The target was an RNA-binding protein from Bacillota, with the sequence: MSEKIKLETEFITLGQLLKDEGVIATGGQAKWFLRENSVLVNGSPEDRRGKKLHLGDVVVVGDQTFEIE

The starting antibody Fv was: VH: QVQLVQSGAEVKKPGSSVKVSCKASGGTLSGQGIHWVRQAPGQGLEWMGGIVPLFSATDYNQRFKGRVTITADESTSTAYMELSSLRSEDTAVYYCARENLNDDNKGGLDYWGQGTLVTVSS VL: DIVMTQTPLSLSVTPGQPASISCRSSQSLLFSDGNNYLHWYLQKPGQSPQLLIYFASNRFSGVPDRFSGSGSGTDFTLKISRVEAEDVGVYYCMQNLELAYTFGQGTKLEIK

The predicted pose of the binder on its target:
């Protein structure tokens, strides 16, 4: 199941996405969540909460897919 | 108030292991970070590693090169640090400390255990 | 690893006088959320460290207002406006922007 995420700024960080979508409760948790949980950005593993996400990026977290538009 | 209560002092021989416990009372550790920091006699503070039990996430200071294992038991609100292959330079006070990760407006290691002296001698 | 450098390493202060401790990091501690991931601790003689200041400038609950923190990026300062006898101990800065977390070497404060 994929969700469409509308960008209202030039980018959103991975940590902000995870928080906004309820995967984590706070930005502080993102660093630790990404340590042990597989997250793919455009098919490649990503573990940096500060990773900038732009239009067209696809983020996979477990069974969820987020498409940045 | 959250209190972190650690297990008692230990005397160990070189080459052995030690496992120190840190029990949270007055609260839960869920969603929080629990960290281990050591202090050799007359020296400063050194971060050893930490765990966020909610995510089963751990990380370690590479300086210890796999000699440290940090675990937690959420049912008892207790974290553990095991240091293996002990050397005399591992003689130190070992502290556990909590990182508040449930509030974006808080930071740092806000509550600390009383410390556990581990003495490594032949 | 981010290296944290404190100056001075020790100071001796007449009661009632101000004290200032500097902490420099080898990398900026300012993150995109607007926070500097720099915290200050006091370890009184024979005690565990205790949190004084988090995110560079916020006093932790119960910390007297004579303690203040300032700075951003790589340069940070802890100030005590009027040193009291109970302020004796070792002060540490710490960063938790990146793993591994690292501490400064400590600044020992004594009363003369």
């Amino acid at each position: 199941m994929s969700e469409k995420i509308k960008l209202e700024t030039e980018f959103i960080t991975l940590g902000q996405l995870l928080k906004d979508e309820g995967v984590i409760a706070t930005g502080g948790q993102a660093k630790w969540f990404l340590r042990e949980n597989s997250v793919l950005v455009n098919g490649s593993p990503e573990d940096r909460r500060g990773k900038k996400l732009h239009l067209g990026d696809v983020v996979v977290v477990g069974d969820q897919t987020f498409e940045i538009e | 108030q959250v209190q972190l209560v650690q297990s008692g002092a230990e005397v160990k021989k070189p080459g052995s292991s030690v496992k120190v416990s840190c029990k949270a009372s007055g609260g839960t550790l869920s969603g929080q970070g629990i960290h281990w920091v050591r202090q050799a006699p007359g020296q400063g503070l050194e971060w050893m590693g930490g765990i966020v039990p909610l995510f089963s996430a751990t990380d370690y200071n590479q300086r210890f090169k796999g000699r440290v294992t940090i675990t937690a038991d959420e049912s008892t609100s207790t974290a553990y640090m095991e240091l293996s292959s002990l050397r005399s330079e591992d003689t130190a006070v070992y502290y556990c400390a909590r990182e508040n990760l449930n509030d974006d407006n808080k930071g740092g290691l806000d509550y600390w255990g009383q410390g556990t002296l581990v003495t490594v001698s032949s | 690893d981010i290296v944290m450098t404190q100056t001075p390493l020790s100071l001796s202060v007449t009661p009632g006088q101000p004290a200032s401790i500097s902490c420099r990091s080898s990398q900026s501690l300012l993150f995109s959320d607007g926070n500097n991931y720099l915290h200050w601790y006091l370890q009184k003689p024979g005690q565990s460290p205790q949190l004084l200041i988090y995110f560079a400038s916020n006093r932790f609950s119960g910390v007297p207002d004579r303690f203040s923190g300032s700075g951003s990026g790589t340069d940070f300062t802890l100030k005590i406006s009027r040193v009291e006898a109970e302020d004796v101990g070792v002060y540490y800065c710490m960063q938790n922007l990146e793993l591994a977390y690292t501490f400064g070497q400590g600044t020992k404060l004594e009363i003369k």

All structures and outcomes were predicted by computation, and none was measured in an assay.

The first variant carried LC L97Y in CDR-L3 (HC and LC mark the binder's heavy and light chains, each numbered sequentially). The leucine had only grazed target K31 and R49. The variant was predicted to bind more tightly than the starting design and became the template, the design on which further replacements were made. The tyrosine hydrogen-bonded to target R49 through its backbone and HC E99 gained a salt bridge to target K31, although hydrogen bonds elsewhere were lost. The benefit may therefore have come from a resettling of the loops.

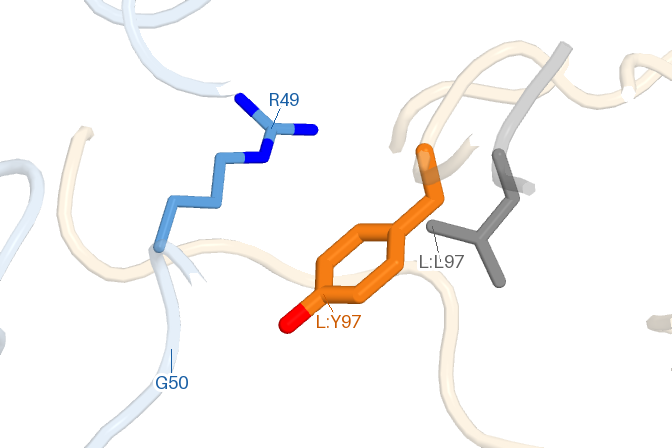
LC L97Y beside target R49 and G50, with the old side chain in gray, the new one in orange and target residues in blue. Dashes in these pictures mark polar contacts in a single prediction; the text goes by what most predictions agree on, which may be fewer bonds.

The next variant combined HC H35Y, HC D104M and LC Y97E. The histidine had rested against target W32, the aspartate had engaged target K19, T26 and G27, and the tyrosine had bonded to target R49. Predicted affinity stayed about level with the template, which was retained. HC Y35 added a hydrogen bond to target W32 and LC E97 a salt bridge to target R49, while the methionine kept only the T26 contact. Gains and losses may have cancelled.

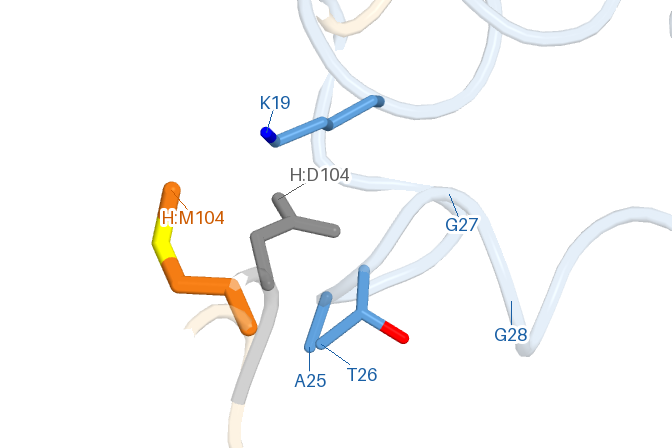
HC D104M with target K19, A25, T26, G27 and G28.

LC Y37W replaced a CDR-L1 tyrosine that had hydrogen-bonded to target R49 and the backbone of G28. The modelled hold on the target tightened, and the replacement was carried forward. Tryptophan gave up both bonds but lay against the same residues, while LC E98 gained contacts with target R48 and R49. A broad ring probably suited the surface left open by the glycine better than a hydroxyl did.

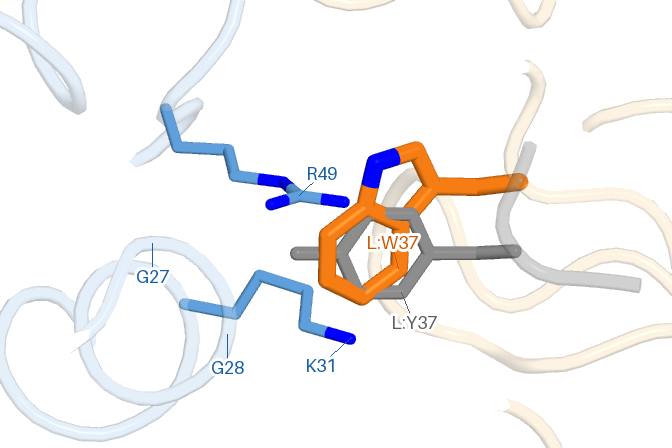
LC Y37W with target G27, G28, K31 and R49.

LC S32D altered a CDR-L1 serine hydrogen-bonded to target T13. This replacement weakened predicted binding and was set aside. Aspartate preserved the T13 contacts, but LC E98 lost its contacts with target R48, R49 and G50. In this setting, the added charge apparently brought nothing to offset that loss.

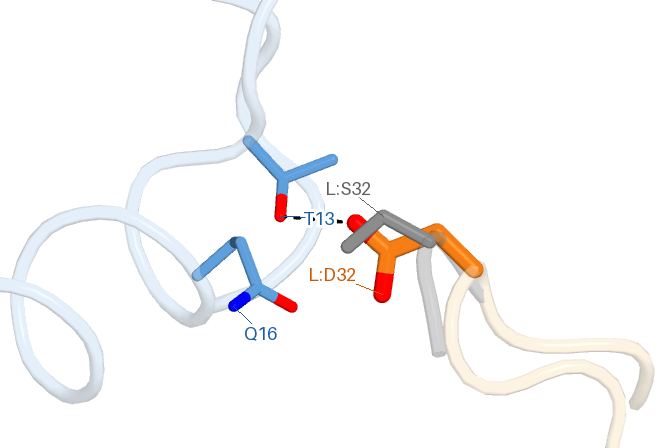
LC S32D with target T13 and Q16.

LC S32D was then combined with LC F31L and LC Y101E. In the template, the phenylalanine had covered target T13, G15 and R49, and the CDR-L3 tyrosine had hydrogen-bonded to target K31 and W32. Together the replacements appeared to improve computed binding, and all three entered the template. LC L31 touched only target R49, LC D32 additionally reached the target's T13 backbone and Q16, and LC E101 took over the salt bridge to target K31 from HC E99. The smaller leucine may have let the neighbouring aspartate settle, although this variant could not apportion the credit.

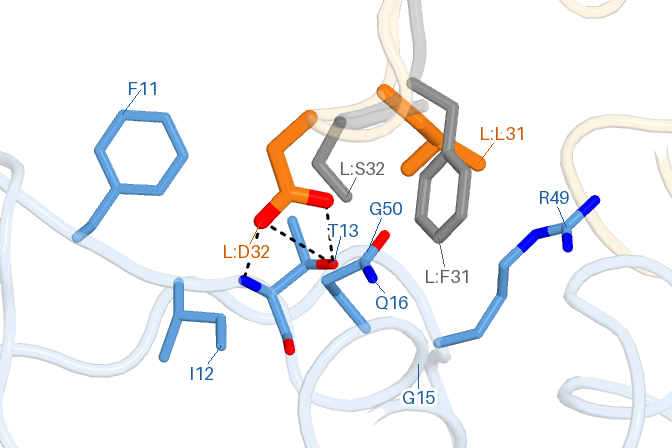
LC F31L and S32D with target F11, I12, T13, G15, Q16, R49 and G50.

HC A57L in CDR-H2 was paired with HC L101V in CDR-H3. The alanine had contacted target W32 and E36, while the leucine had lain against target G28 and bonded through its backbone to T26 and Q29. The complex was predicted to be far less tightly bound than that of the template. HC L57 kept the alanine's partners, but the valine lost the Q29 bond and G28 contact, and HC F55 came away from target W32 and F33. Either extra bulk in CDR-H2 or branching near the CDR-H3 backbone could have disturbed the fit.

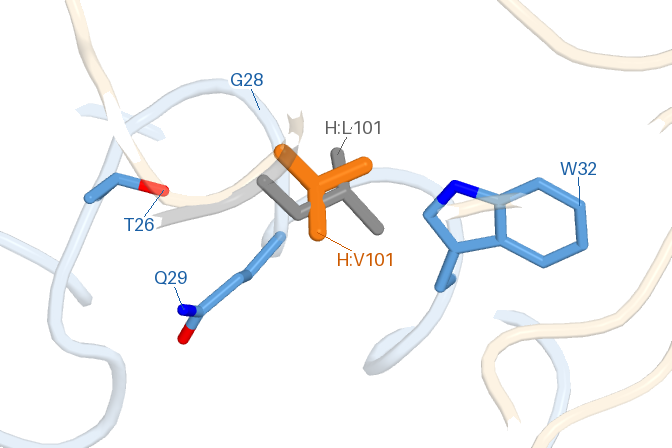
HC L101V with target T26, G28, Q29 and W32.

Another variant joined HC T58R to LC D32H. The threonine had sat at the fringe of target W32 and E36, whereas the aspartate had engaged target T13 and Q16. Expected affinity sank below that of the template. The arginine remained peripheral, and the histidine leaned on target F11 and T13 without hydrogen bonds. Loss of those bonds was the likelier cause, though neither replacement was tested alone.

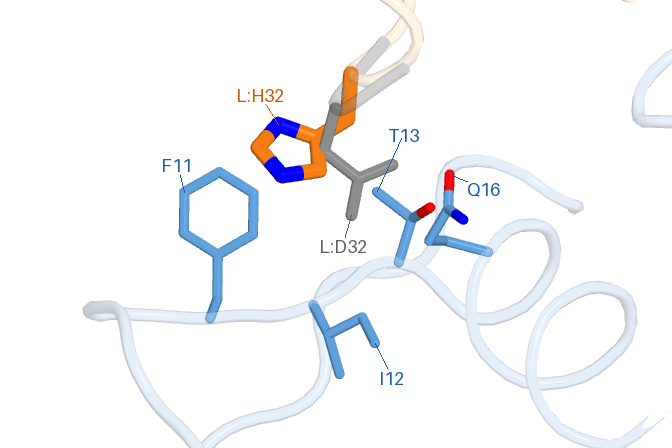
LC D32H with target F11, I12, T13 and Q16.

HC D59T and HC L101R changed, respectively, an aspartate salt-bridged to target R35 and the leucine beside target T26, G28 and Q29. With this pair, the binder's predicted hold loosened greatly. The binder could not be placed reliably, so no contacts were available to explain the result. Removing an acid and adding a base may both have been unfavorable against a surface rich in lysine and arginine.

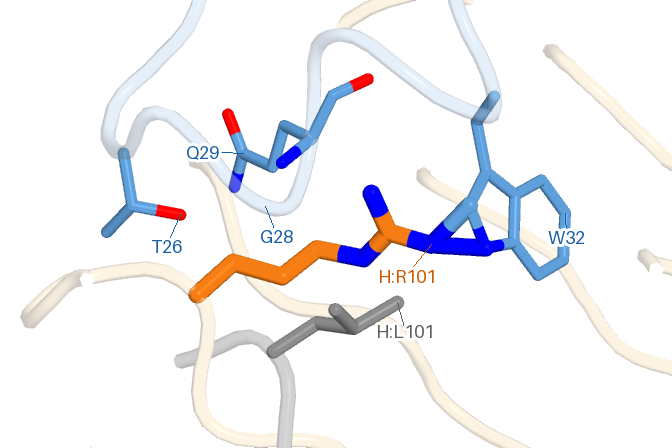
HC L101R with target T26, G28, Q29 and W32.

HC S56Y enlarged a CDR-H2 residue that had only skirted target E36. The replacement left modelled binding essentially as it was and was not adopted. Tyrosine likewise scarcely reached E36, suggesting that the position lay outside the working interface.

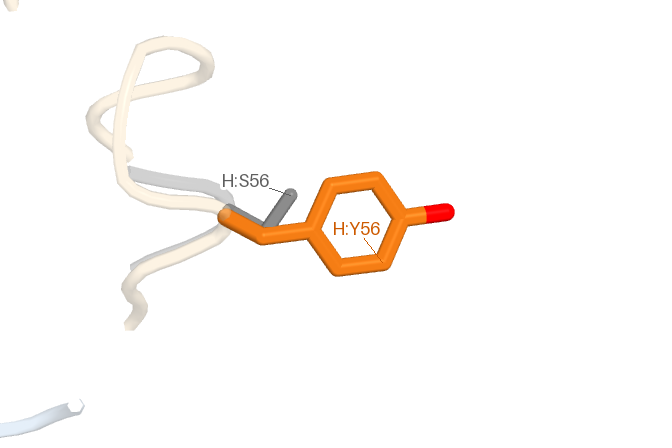
HC S56Y, with no target residue near enough to be drawn.

HC D104W was tested with LC D32N. The HC aspartate had paired with target K19 and bonded to the G27 backbone, and the LC aspartate had bonded to target T13. The combination appeared to impair predicted binding severely. No dependable arrangement of the complex emerged, leaving the cause uncertain. Two negative charges had been removed, and tryptophan may also have been too large for the space beside target T26.

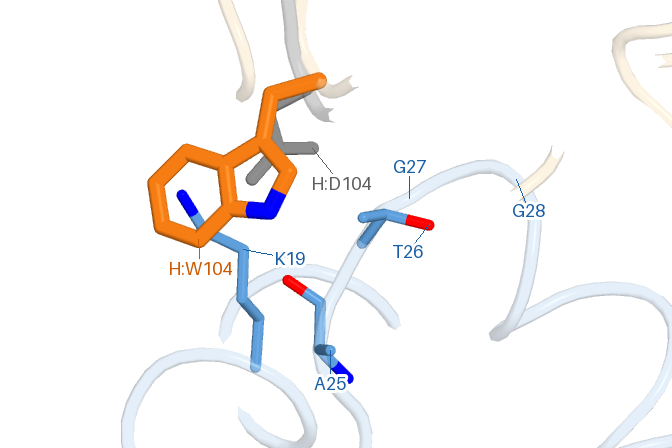
HC D104W with target K19, A25, T26, G27 and G28.

HC T58K was next combined with LC N96D. The threonine had been marginal to target W32 and E36, and the CDR-L3 asparagine had made backbone hydrogen bonds to target K31 and R49. This variant was computed to bind more tightly than the template and succeeded it. The aspartate kept the same bonds and the lysine hardly met the target, but HC E99 now engaged target K31 and W32. Direct contacts did not explain the gain, which might have reflected this rearrangement or added negative charge near the basic target residues.

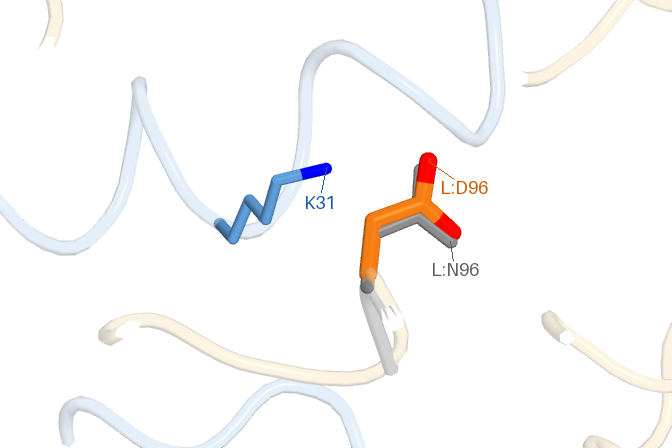
LC N96D with target K31.

LC L31V shortened the side chain resting on target R49. The modelled hold on the target loosened, and leucine was kept. Valine scarcely reached the arginine, and LC D96 lost its backbone bonds to target K31 and R49. The shorter side chain probably gave this patch too little support.

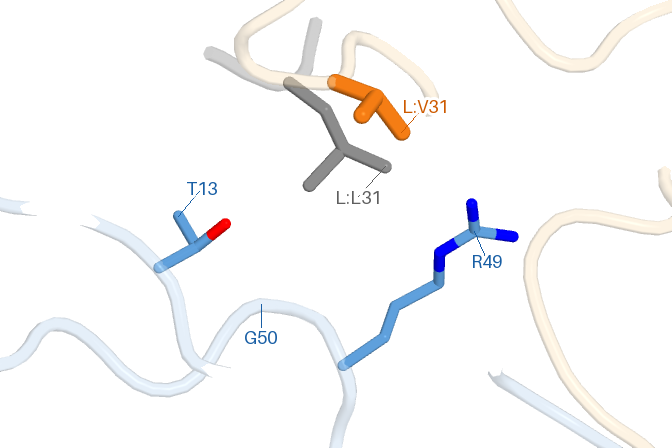
LC L31V with target T13, R49 and G50.

LC L31F restored the original residue at the same contact with target R49. The reversion weakened predicted binding relative to the template, even though phenylalanine regained target T13 and G15. The contacts alone did not account for this, but together with the valine result it suggested that leucine's intermediate size and shape fitted best in this background.

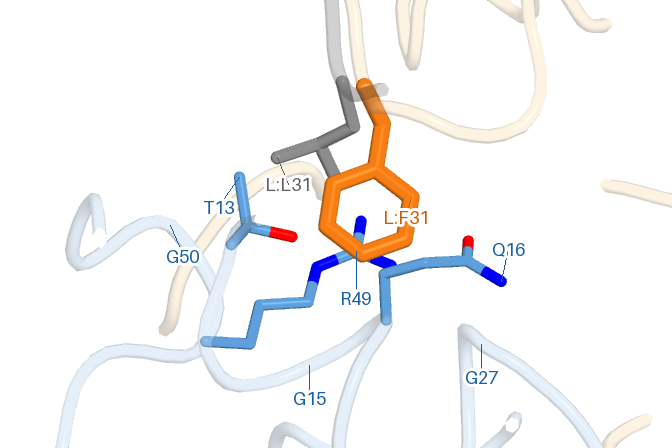
LC L31F with target T13, G15, Q16, G27, R49 and G50.

A further variant carried HC D104E, LC L31D and LC Y97G. The HC aspartate had engaged target K19, T26 and G27, and both LC residues had contacted target R49. Predicted affinity fell far below that of the template. Glutamate and glycine preserved their predecessors' contacts, but LC D31 hardly met target R49, and LC D96 lost its bond to that residue. Lost nonpolar contact or a more flexible CDR-L3 may have been responsible, although the three effects were not separated.

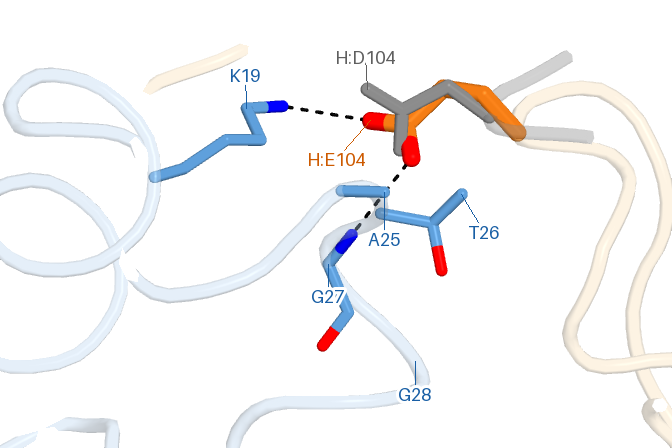
HC D104E with target K19, A25, T26, G27 and G28.

LC D32L replaced the aspartate that had touched target Q16 and bonded to both the side chain and backbone of T13. It appeared to impair computed binding greatly, and the template stood. Leucine lay against target F11 and T13, but its side chain could form no hydrogen bonds, implying that nonpolar contact was a poor substitute here.

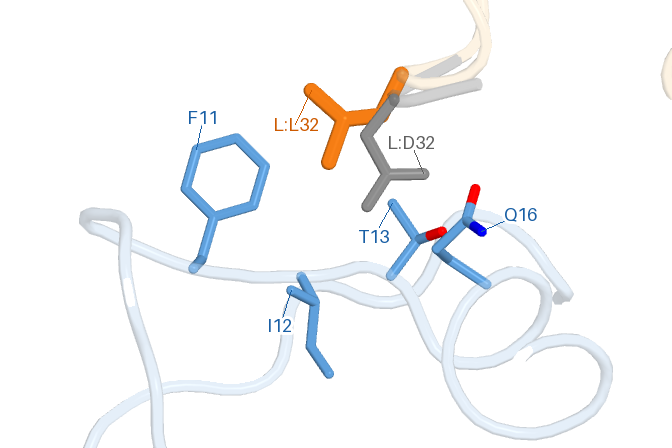
LC D32L with target F11, I12, T13 and Q16.

The best design overall carried HC T58K and LC F31L, S32D, Y37W, N96D, L97Y and Y101E. It was predicted to bind far better than the starting design, with a confidently modelled interface, and its sequence was: VH: QVQLVQSGAEVKKPGSSVKVSCKASGGTLSGQGIHWVRQAPGQGLEWMGGIVPLFSAKDYNQRFKGRVTITADESTSTAYMELSSLRSEDTAVYYCARENLNDDNKGGLDYWGQGTLVTVSS VL: DIVMTQTPLSLSVTPGQPASISCRSSQSLLLDDGNNWLHWYLQKPGQSPQLLIYFASNRFSGVPDRFSGSGSGTDFTLKISRVEAEDVGVYYCMQDYELAETFGQGTKLEIK

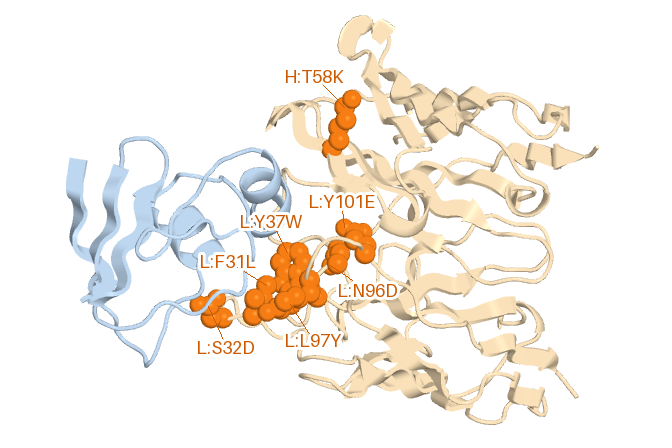
The final complex, with the target in pale blue, the binder in pale orange and side chains differing from the start as orange spheres.

Overall, the predictions favored acids facing the target's basic residues: HC D104 at K19, HC D59 at R35, and HC E99 and LC E101 at K31, with LC D96 nearby. Target W32 remained surrounded by HC H35, V52, F55, A57 and L101 and LC L99. Around target R49, they favored tryptophan at LC 37, tyrosine at LC 97 and a medium-sized aliphatic residue at LC 31. Aspartate at LC 32 suited target T13, but only once accompanied by other LC replacements, while added bulk at HC 56 offered nothing. The predictions disfavored a shorter or aromatic residue at LC 31 and a hydrophobic one at LC 32. Less certainly, because the evidence came from combined replacements, they also disfavored disturbing HC L101 or stripping acids from the interface.